# Editing a minibinder against a DUF1059 domain-containing protein

The target was a DUF1059 domain-containing protein, or possibly one domain of it: MKTFTCKEIMNGEGGCDEAFEAETAMDIAKQSATHFMNSTDEAHKPMREMMASSPSEEEQKKWWDWFNSEWDKKEEV

The starting binder had 68 residues: QRQQREGTEEARRRRLREAEDFVADVAEAALSRAARILRRGGEGAPEELLEVLRILEYLENFLYYYLN

Folding the sequences together gives this model.
């Protein structure tokens, strides 16, 4: 089980202190994406805009490679 | 790491299930957001709805990436 905050997932682009706990990186990504969809404030808008920008396969791969690397470095709770 | 797990049928099916669950849950949240926008209406609603549509497109592209 590992814990990420919204700010950590947004990598300095915004976010909040909401924490997500999961056993897999995909489940953290799922919780965070759902969180972004349910938000209405400006702090979460950059991630919605990134998803809506229609990133290329290469851009998507770079984000997922980065996030999987961060998952691997995160300590178990 | 995920590539190391692609060599077994069980691992491949788990990977597919994870991707489908991700897309289903996030798409449901996105559609719920669209419903809220439609109910509220007002200035900017068309732009906000377009954002939701583009996010759904992103989820479709994610499936291609994750499964290939």

The site was mostly helical, with methionines and alanines lying among charged residues. The binder's second helix ran past the target's Met26, Lys30 and Met37, while its third faced Arg48, Met51, Gln60 and Trp64. Every structure and binding change here was predicted by computation, and none was measured.

## R2K and R33K

We begin with two arginines changed to lysine. The binder's Arg2, in a loop, had no lasting target contact. Its Arg33, in the second helix, hydrogen-bonded to the target backbone at Met37 and Ser39 and lay against Met37 and Arg48.

Once these edits were made, the binder was predicted to grip more loosely than the starting design, so both were dropped. Lys2 made no lasting contact either. Lys33 kept the hydrogen bonds but stopped packing against Arg48, while staying near its like charge. Arginine's broader tip may have fitted better, though neither edit was tested alone.

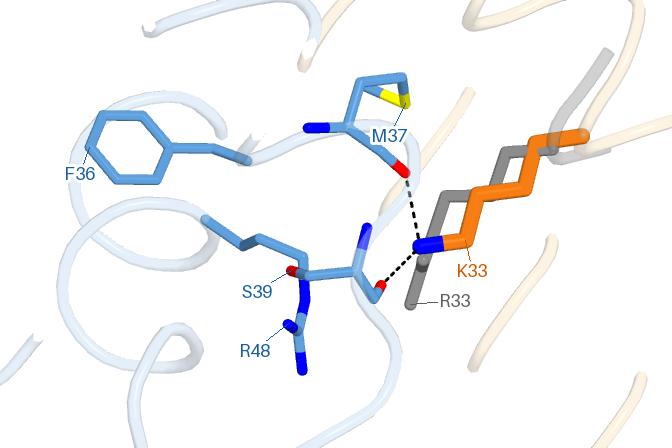
R33K, with the old side chain in gray, the new one in orange, and target residues Phe36, Met37, Ser39 and Arg48 in blue. Dashes in these pictures mark polar contacts in a single prediction; a bond that most other predictions lack is treated as absent in the text.

## Y65I

The binder's Tyr65, late in the third helix, rested against the target's Lys61. When Y65I was evaluated for binding, the prediction was neutral, and tyrosine stayed. Isoleucine touched the target's Glu57 and Gln60 as well as Lys61, so reaching more neighbors was apparently not enough.

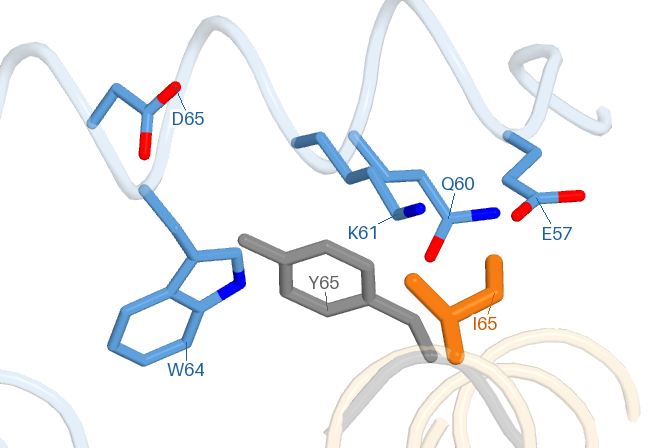
Y65I beside target residues Glu57, Gln60, Lys61 and Trp64.

## I55M

The binder's Ile55, in the third helix, touched the target's Met37, Met51 and Ala52. For I55M, the predicted effect on binding was strongly favorable, making this the best design so far.

Methionine kept Met37 and Met51, left Ala52, and reached the target's Phe36 and Arg48. Nearby, the binder's Leu56 picked up target Met37, and its Tyr58 picked up target Met50. A longer, unbranched side chain probably settled further into this largely nonpolar patch.

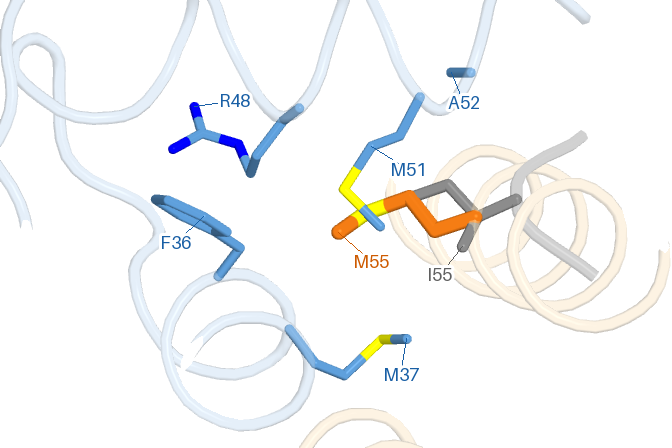
I55M among target residues Phe36, Met37, Arg48, Met51 and Ala52.

## Y65F

With Met55 in place, the binder's Tyr65 touched the target's Lys61 and Trp64. Y65F removed its hydroxyl. This seemed to leave predicted affinity where it was, and the edit was not kept. Phenylalanine had the same partners, suggesting that the hydroxyl contributed little.

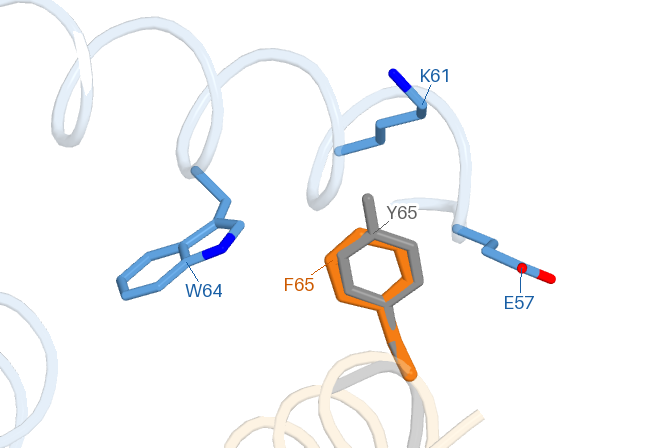
Y65F beside target residues Glu57, Lys61 and Trp64.

## E9P and V52I

The binder's Glu9, in the second helix, had no persistent target contact, and its Val52, in the third, only grazed the target's Met37. Once E9P and V52I were made, the binder was expected to grip more tightly than the best design so far. Both were carried forward.

Ile52 sat against Met37, and the binder's Tyr58 gained a backbone hydrogen bond to target Gln60. Isoleucine's extra carbon may have filled a gap. Pro9 stayed out of the interface but could have influenced the fold, so the credit belonged to the pair.

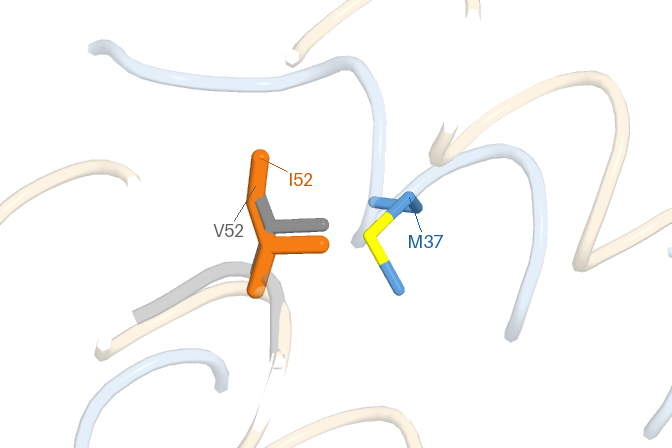
V52I beside the target's Met37.

## Y58L

Now consider the binder's Tyr58, which lay across the target's Met50, Met51, Pro55 and Gln60. Y58L was assessed, and the binding prediction was strongly unfavorable, so tyrosine remained. No reliable bound structure emerged to explain this, although leucine plausibly covered less surface than the ring.

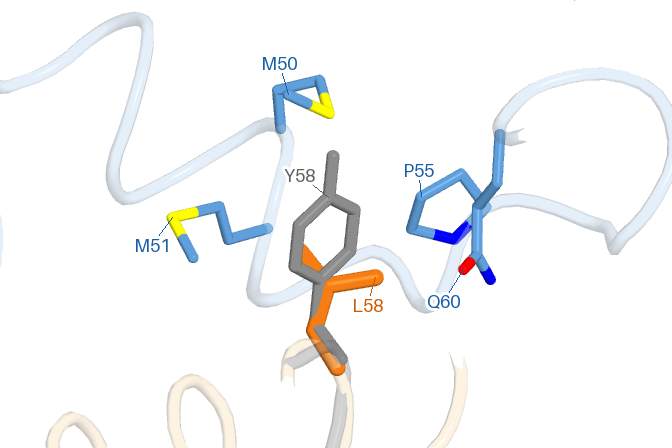
Y58L with target residues Met50, Met51, Pro55 and Gln60.

## F22V

On the second helix, the binder's Phe22 touched the target's Met26, Ala29, Lys30 and Ala33. The computed effect of F22V on binding was neutral, and phenylalanine was retained. Valine held Met26 and Lys30, while the binder's Val26 picked up Ala33. The ring appeared dispensable, as did the hydrogen bond from binder Tyr58 to target Gln60, which also disappeared.

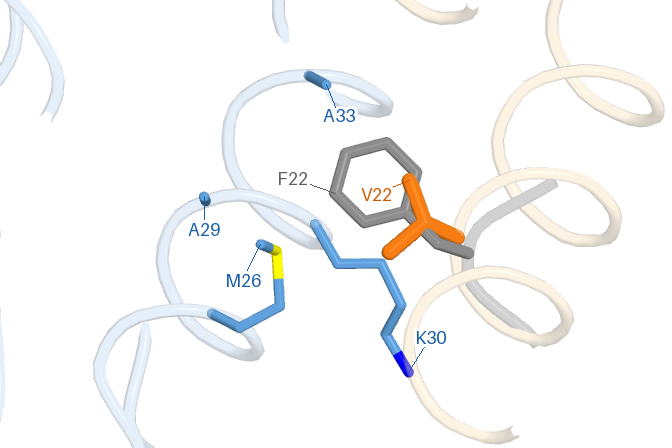
F22V with target residues Met26, Ala29, Lys30 and Ala33.

## F22L and V26S

This design changed that same Phe22 to leucine and put serine in place of the binder's Val26, which skimmed the target's Ala33, Thr34 and Met37. The pair appeared to leave modelled affinity far lower and was discarded.

Leu22 touched only target Lys30, and Ser26 still hardly reached its neighbors. Since valine had been tolerated at 22, losing the ring was an unlikely explanation. Losing target Met26, or placing a hydroxyl near nonpolar surface, may have mattered more.

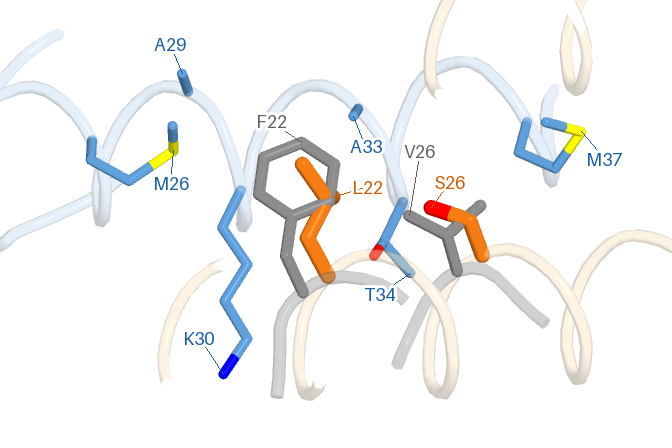
F22L and V26S with target residues Met26, Ala29, Lys30, Ala33, Thr34 and Met37.

## Y58Q

Y58Q put a polar amide where the binder's tyrosine spanned target Met50, Met51, Pro55 and Gln60. With this edit, the predicted grip was far looser than that of the best design so far, which stood. Glutamine retained only Met51 and Pro55. Taken with leucine, this suggested that the patch favored a broad aromatic face.

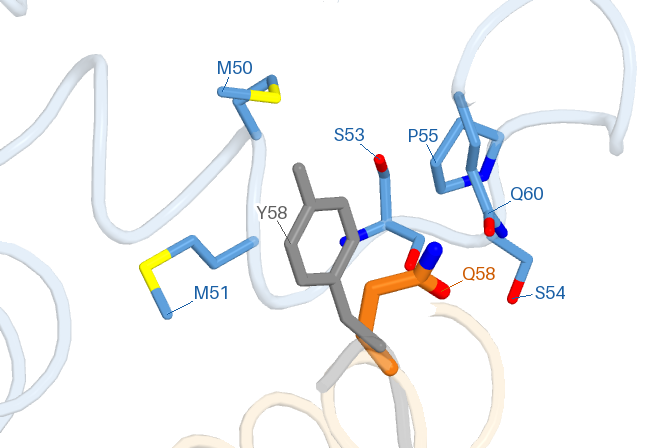
Y58Q with target residues Met50, Met51, Pro55 and Gln60.

## N61F

The binder's Asn61, in the third helix, just brushed the target's Gln60. N61F was evaluated, and the computed verdict on binding was very unfavorable, so it was dropped. The ring met target Glu57 and Gln60, while the binder's Tyr65 left target Trp64 and hydrogen-bonded to Glu57. The added bulk may have nudged the helix out of position.

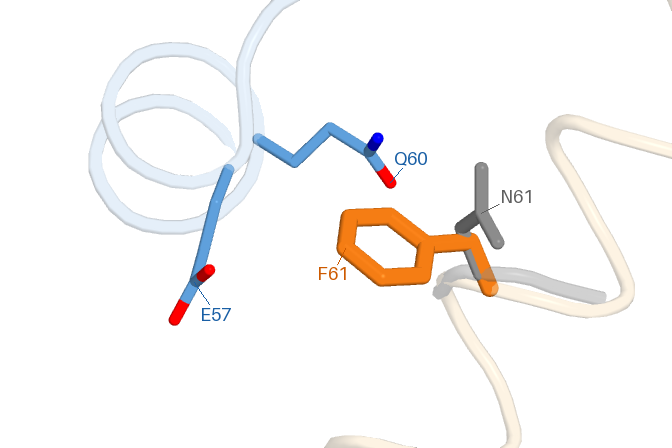
N61F beside target residues Glu57 and Gln60.

## V26H

V26H enlarged the binder's Val26, which lightly touched target Ala33, Thr34 and Met37. Its predicted effect on binding was strongly unfavorable, and valine stayed. Histidine hydrogen-bonded to Thr34 and pressed against it and Met37, but the binder's Phe22 lost target Met26, Ala29 and Ala33. The local gain probably came at the expense of neighboring packing.

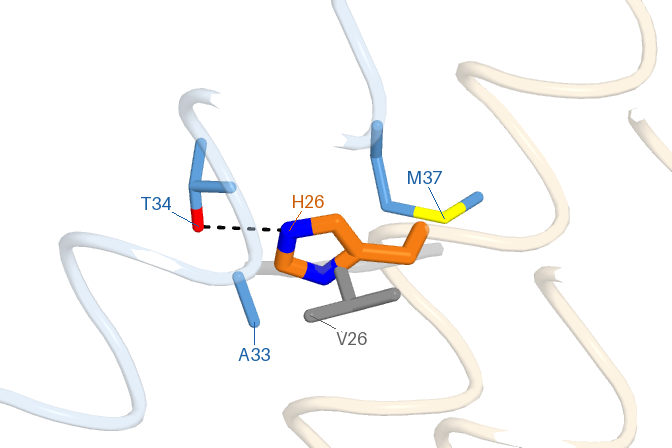
V26H with target residues Ala33, Thr34 and Met37.

## F22Y and V26Y

Here tyrosines replaced the binder's Phe22, which reached from target Met26 to Ala33, and its lightly engaged Val26. The edits seemed to leave predicted affinity much lower, and neither was kept.

Tyr26 reached the target's Ala33, Thr34, Met37 and Met51. However, Tyr22 lacked the contacts with target Met26 and Ala29, and the binder's Asp25 lost its salt bridge to target Lys30. Bulk at 26 may again have wedged the surfaces apart, though F22Y could have contributed.

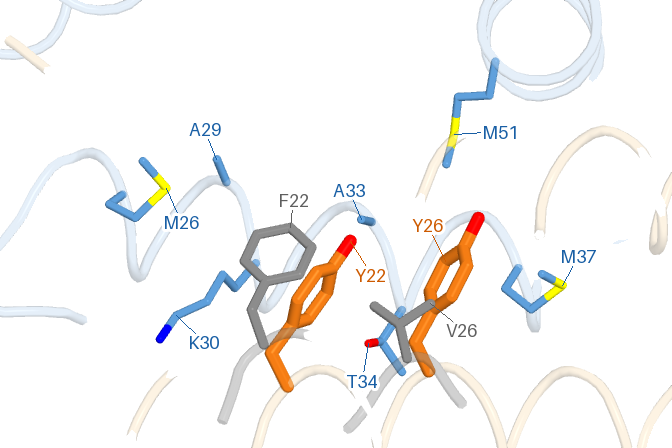
F22Y and V26Y with target residues including Met26, Lys30, Ala33, Met37 and Met51.

## F22L and I52R

Leucine again replaced the binder's Phe22 beside target Met26, while arginine replaced its Ile52 against target Met37. Once both edits were made, the binder was predicted to hold far more loosely, and they were dropped.

Leu22 again kept only target Lys30. Arg52 hydrogen-bonded to the target backbone at Met37 and Ser39, close to the positive Arg48, and the binder's Arg33 lost its own bond to Met37. Repulsion, competition between arginines or lost packing could each have been responsible.

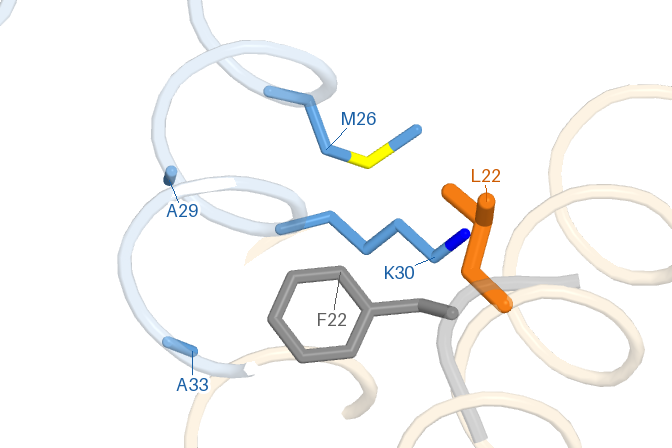
F22L with target residues Met26, Ala29, Lys30 and Ala33.

## E18I and M55Q

The binder's Glu18, in the second helix, grazed target Met26, and its Met55 nestled among target Phe36, Met37, Arg48 and Met51. E18I and M55Q were evaluated together, and the binding prediction was strongly unfavorable. Neither was retained, and the binder could not be placed with confidence. Burying an amide among methionines was a plausible cost, but that edit was not isolated.

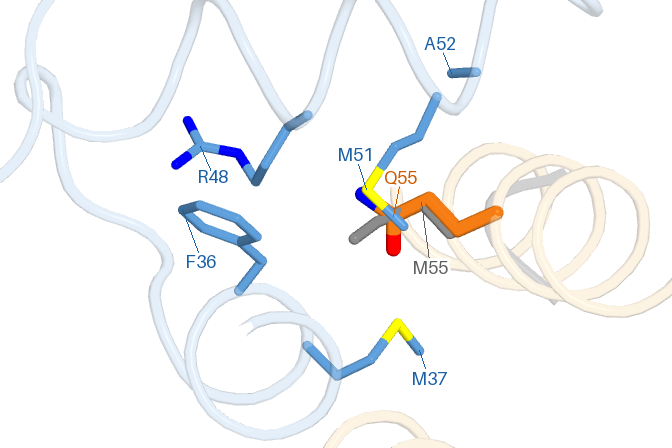
M55Q with target residues Phe36, Met37, Arg48 and Met51.

## Y65L

The binder's Tyr65 still lay against target Lys61 and Trp64. For Y65L, the predicted effect on binding was favorable, and it was carried forward.

Leucine touched target Glu57, Gln60 and Lys61, and the binder's Phe62 gained target Ala29. Isoleucine had reached the same partners at 65 without benefit, so those contacts did not explain the gain. Leucine's greater preference for helices, or the edits adopted in between, may have made the difference.

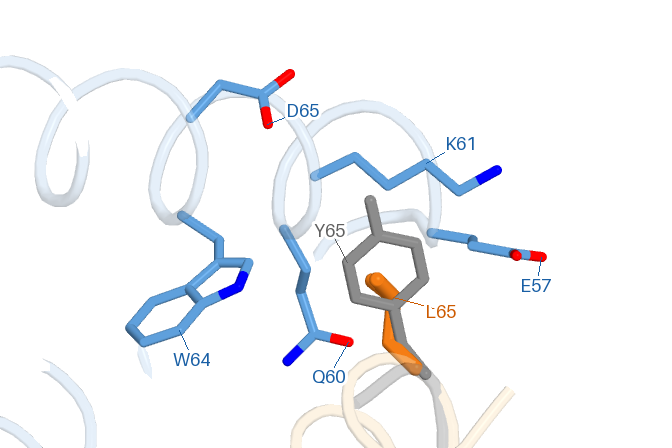
Y65L beside target residues Glu57, Gln60, Lys61 and Trp64.

## R36D and I52Y

The binder's Arg36, in the second helix, hydrogen-bonded to target Asn38, while its Ile52 touched target Met37. R36D with I52Y appeared to leave computed affinity far lower, and both were discarded. Asp36 had no stable contact, Tyr52 kept Met37, and the binder's Glu18 and Phe22 lost target Met26. The charge reversal or the larger ring may have shifted the binder.

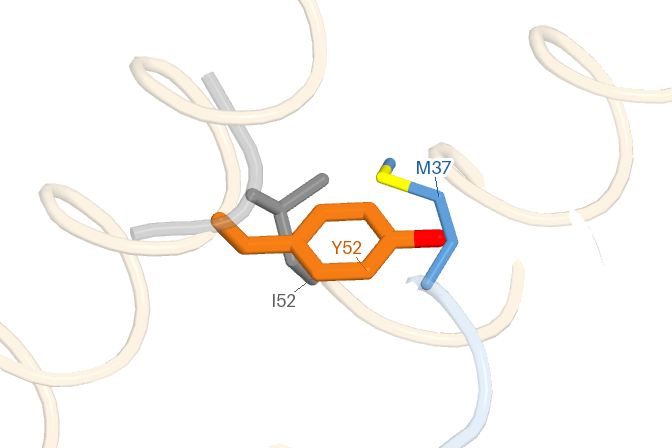
I52Y beside the target's Met37.

## R36Y and R54F

Aromatic rings replaced the binder's Arg36, bonded to target Asn38, and its third-helix Arg54, resting on target Ala52. With these edits, the expected grip was far looser than that of the best design so far, so neither was kept. There was no dependable bound structure to show why.

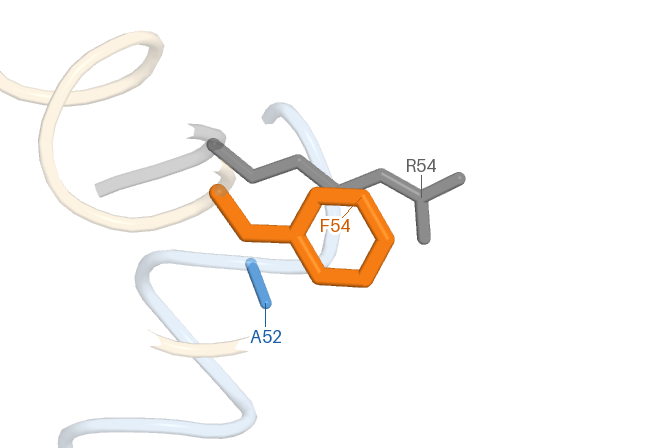
R54F beside the target's Ala52.

## E9P, V52I, I55M and Y65L together

The best design overall carried these four edits: QRQQREGTPEARRRRLREAEDFVADVAEAALSRAARILRRGGEGAPEELLEILRMLEYLENFLYLYLN

Its interface was modelled with confidence, and its predicted binding was far better than at the start.

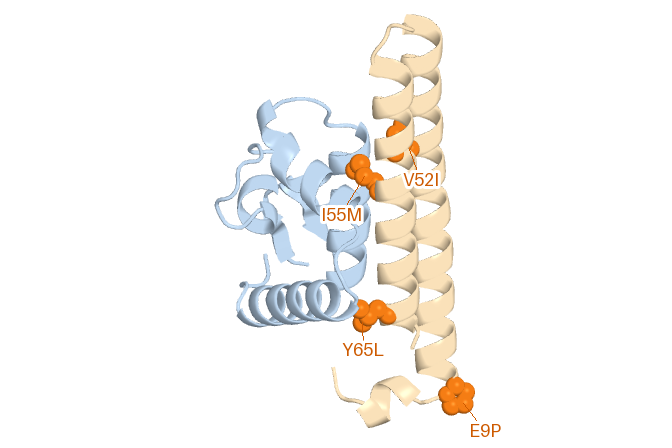
The whole final complex, with the target pale blue, the binder pale orange, and side chains that differ from the start as orange spheres.

So what did this target want? The predictions favored nonpolar packing around its Met37 and Met51, supplied by a flexible methionine at binder position 55, a tyrosine ring at 58 and probably isoleucine at 52. Leucine was preferred at 65. Position 22 accepted phenylalanine or valine, both of which reached target Met26.

Around that core, the best design kept salt bridges from binder Asp25 and Glu51 to target Lys30 and Arg48, and hydrogen bonds from binder Arg33 and Arg36, although none of these binder residues was edited alone.

The predictions argued against bulk at binder positions 26 and 61 and against removing the ring at 58. Less certainly, because the edits came in pairs, they disfavored a polar residue at 55, arginine or tyrosine at 52, and replacing the interface arginines. Overall, they favored side chains that filled available space while preserving their neighbors' hold on the target's methionines.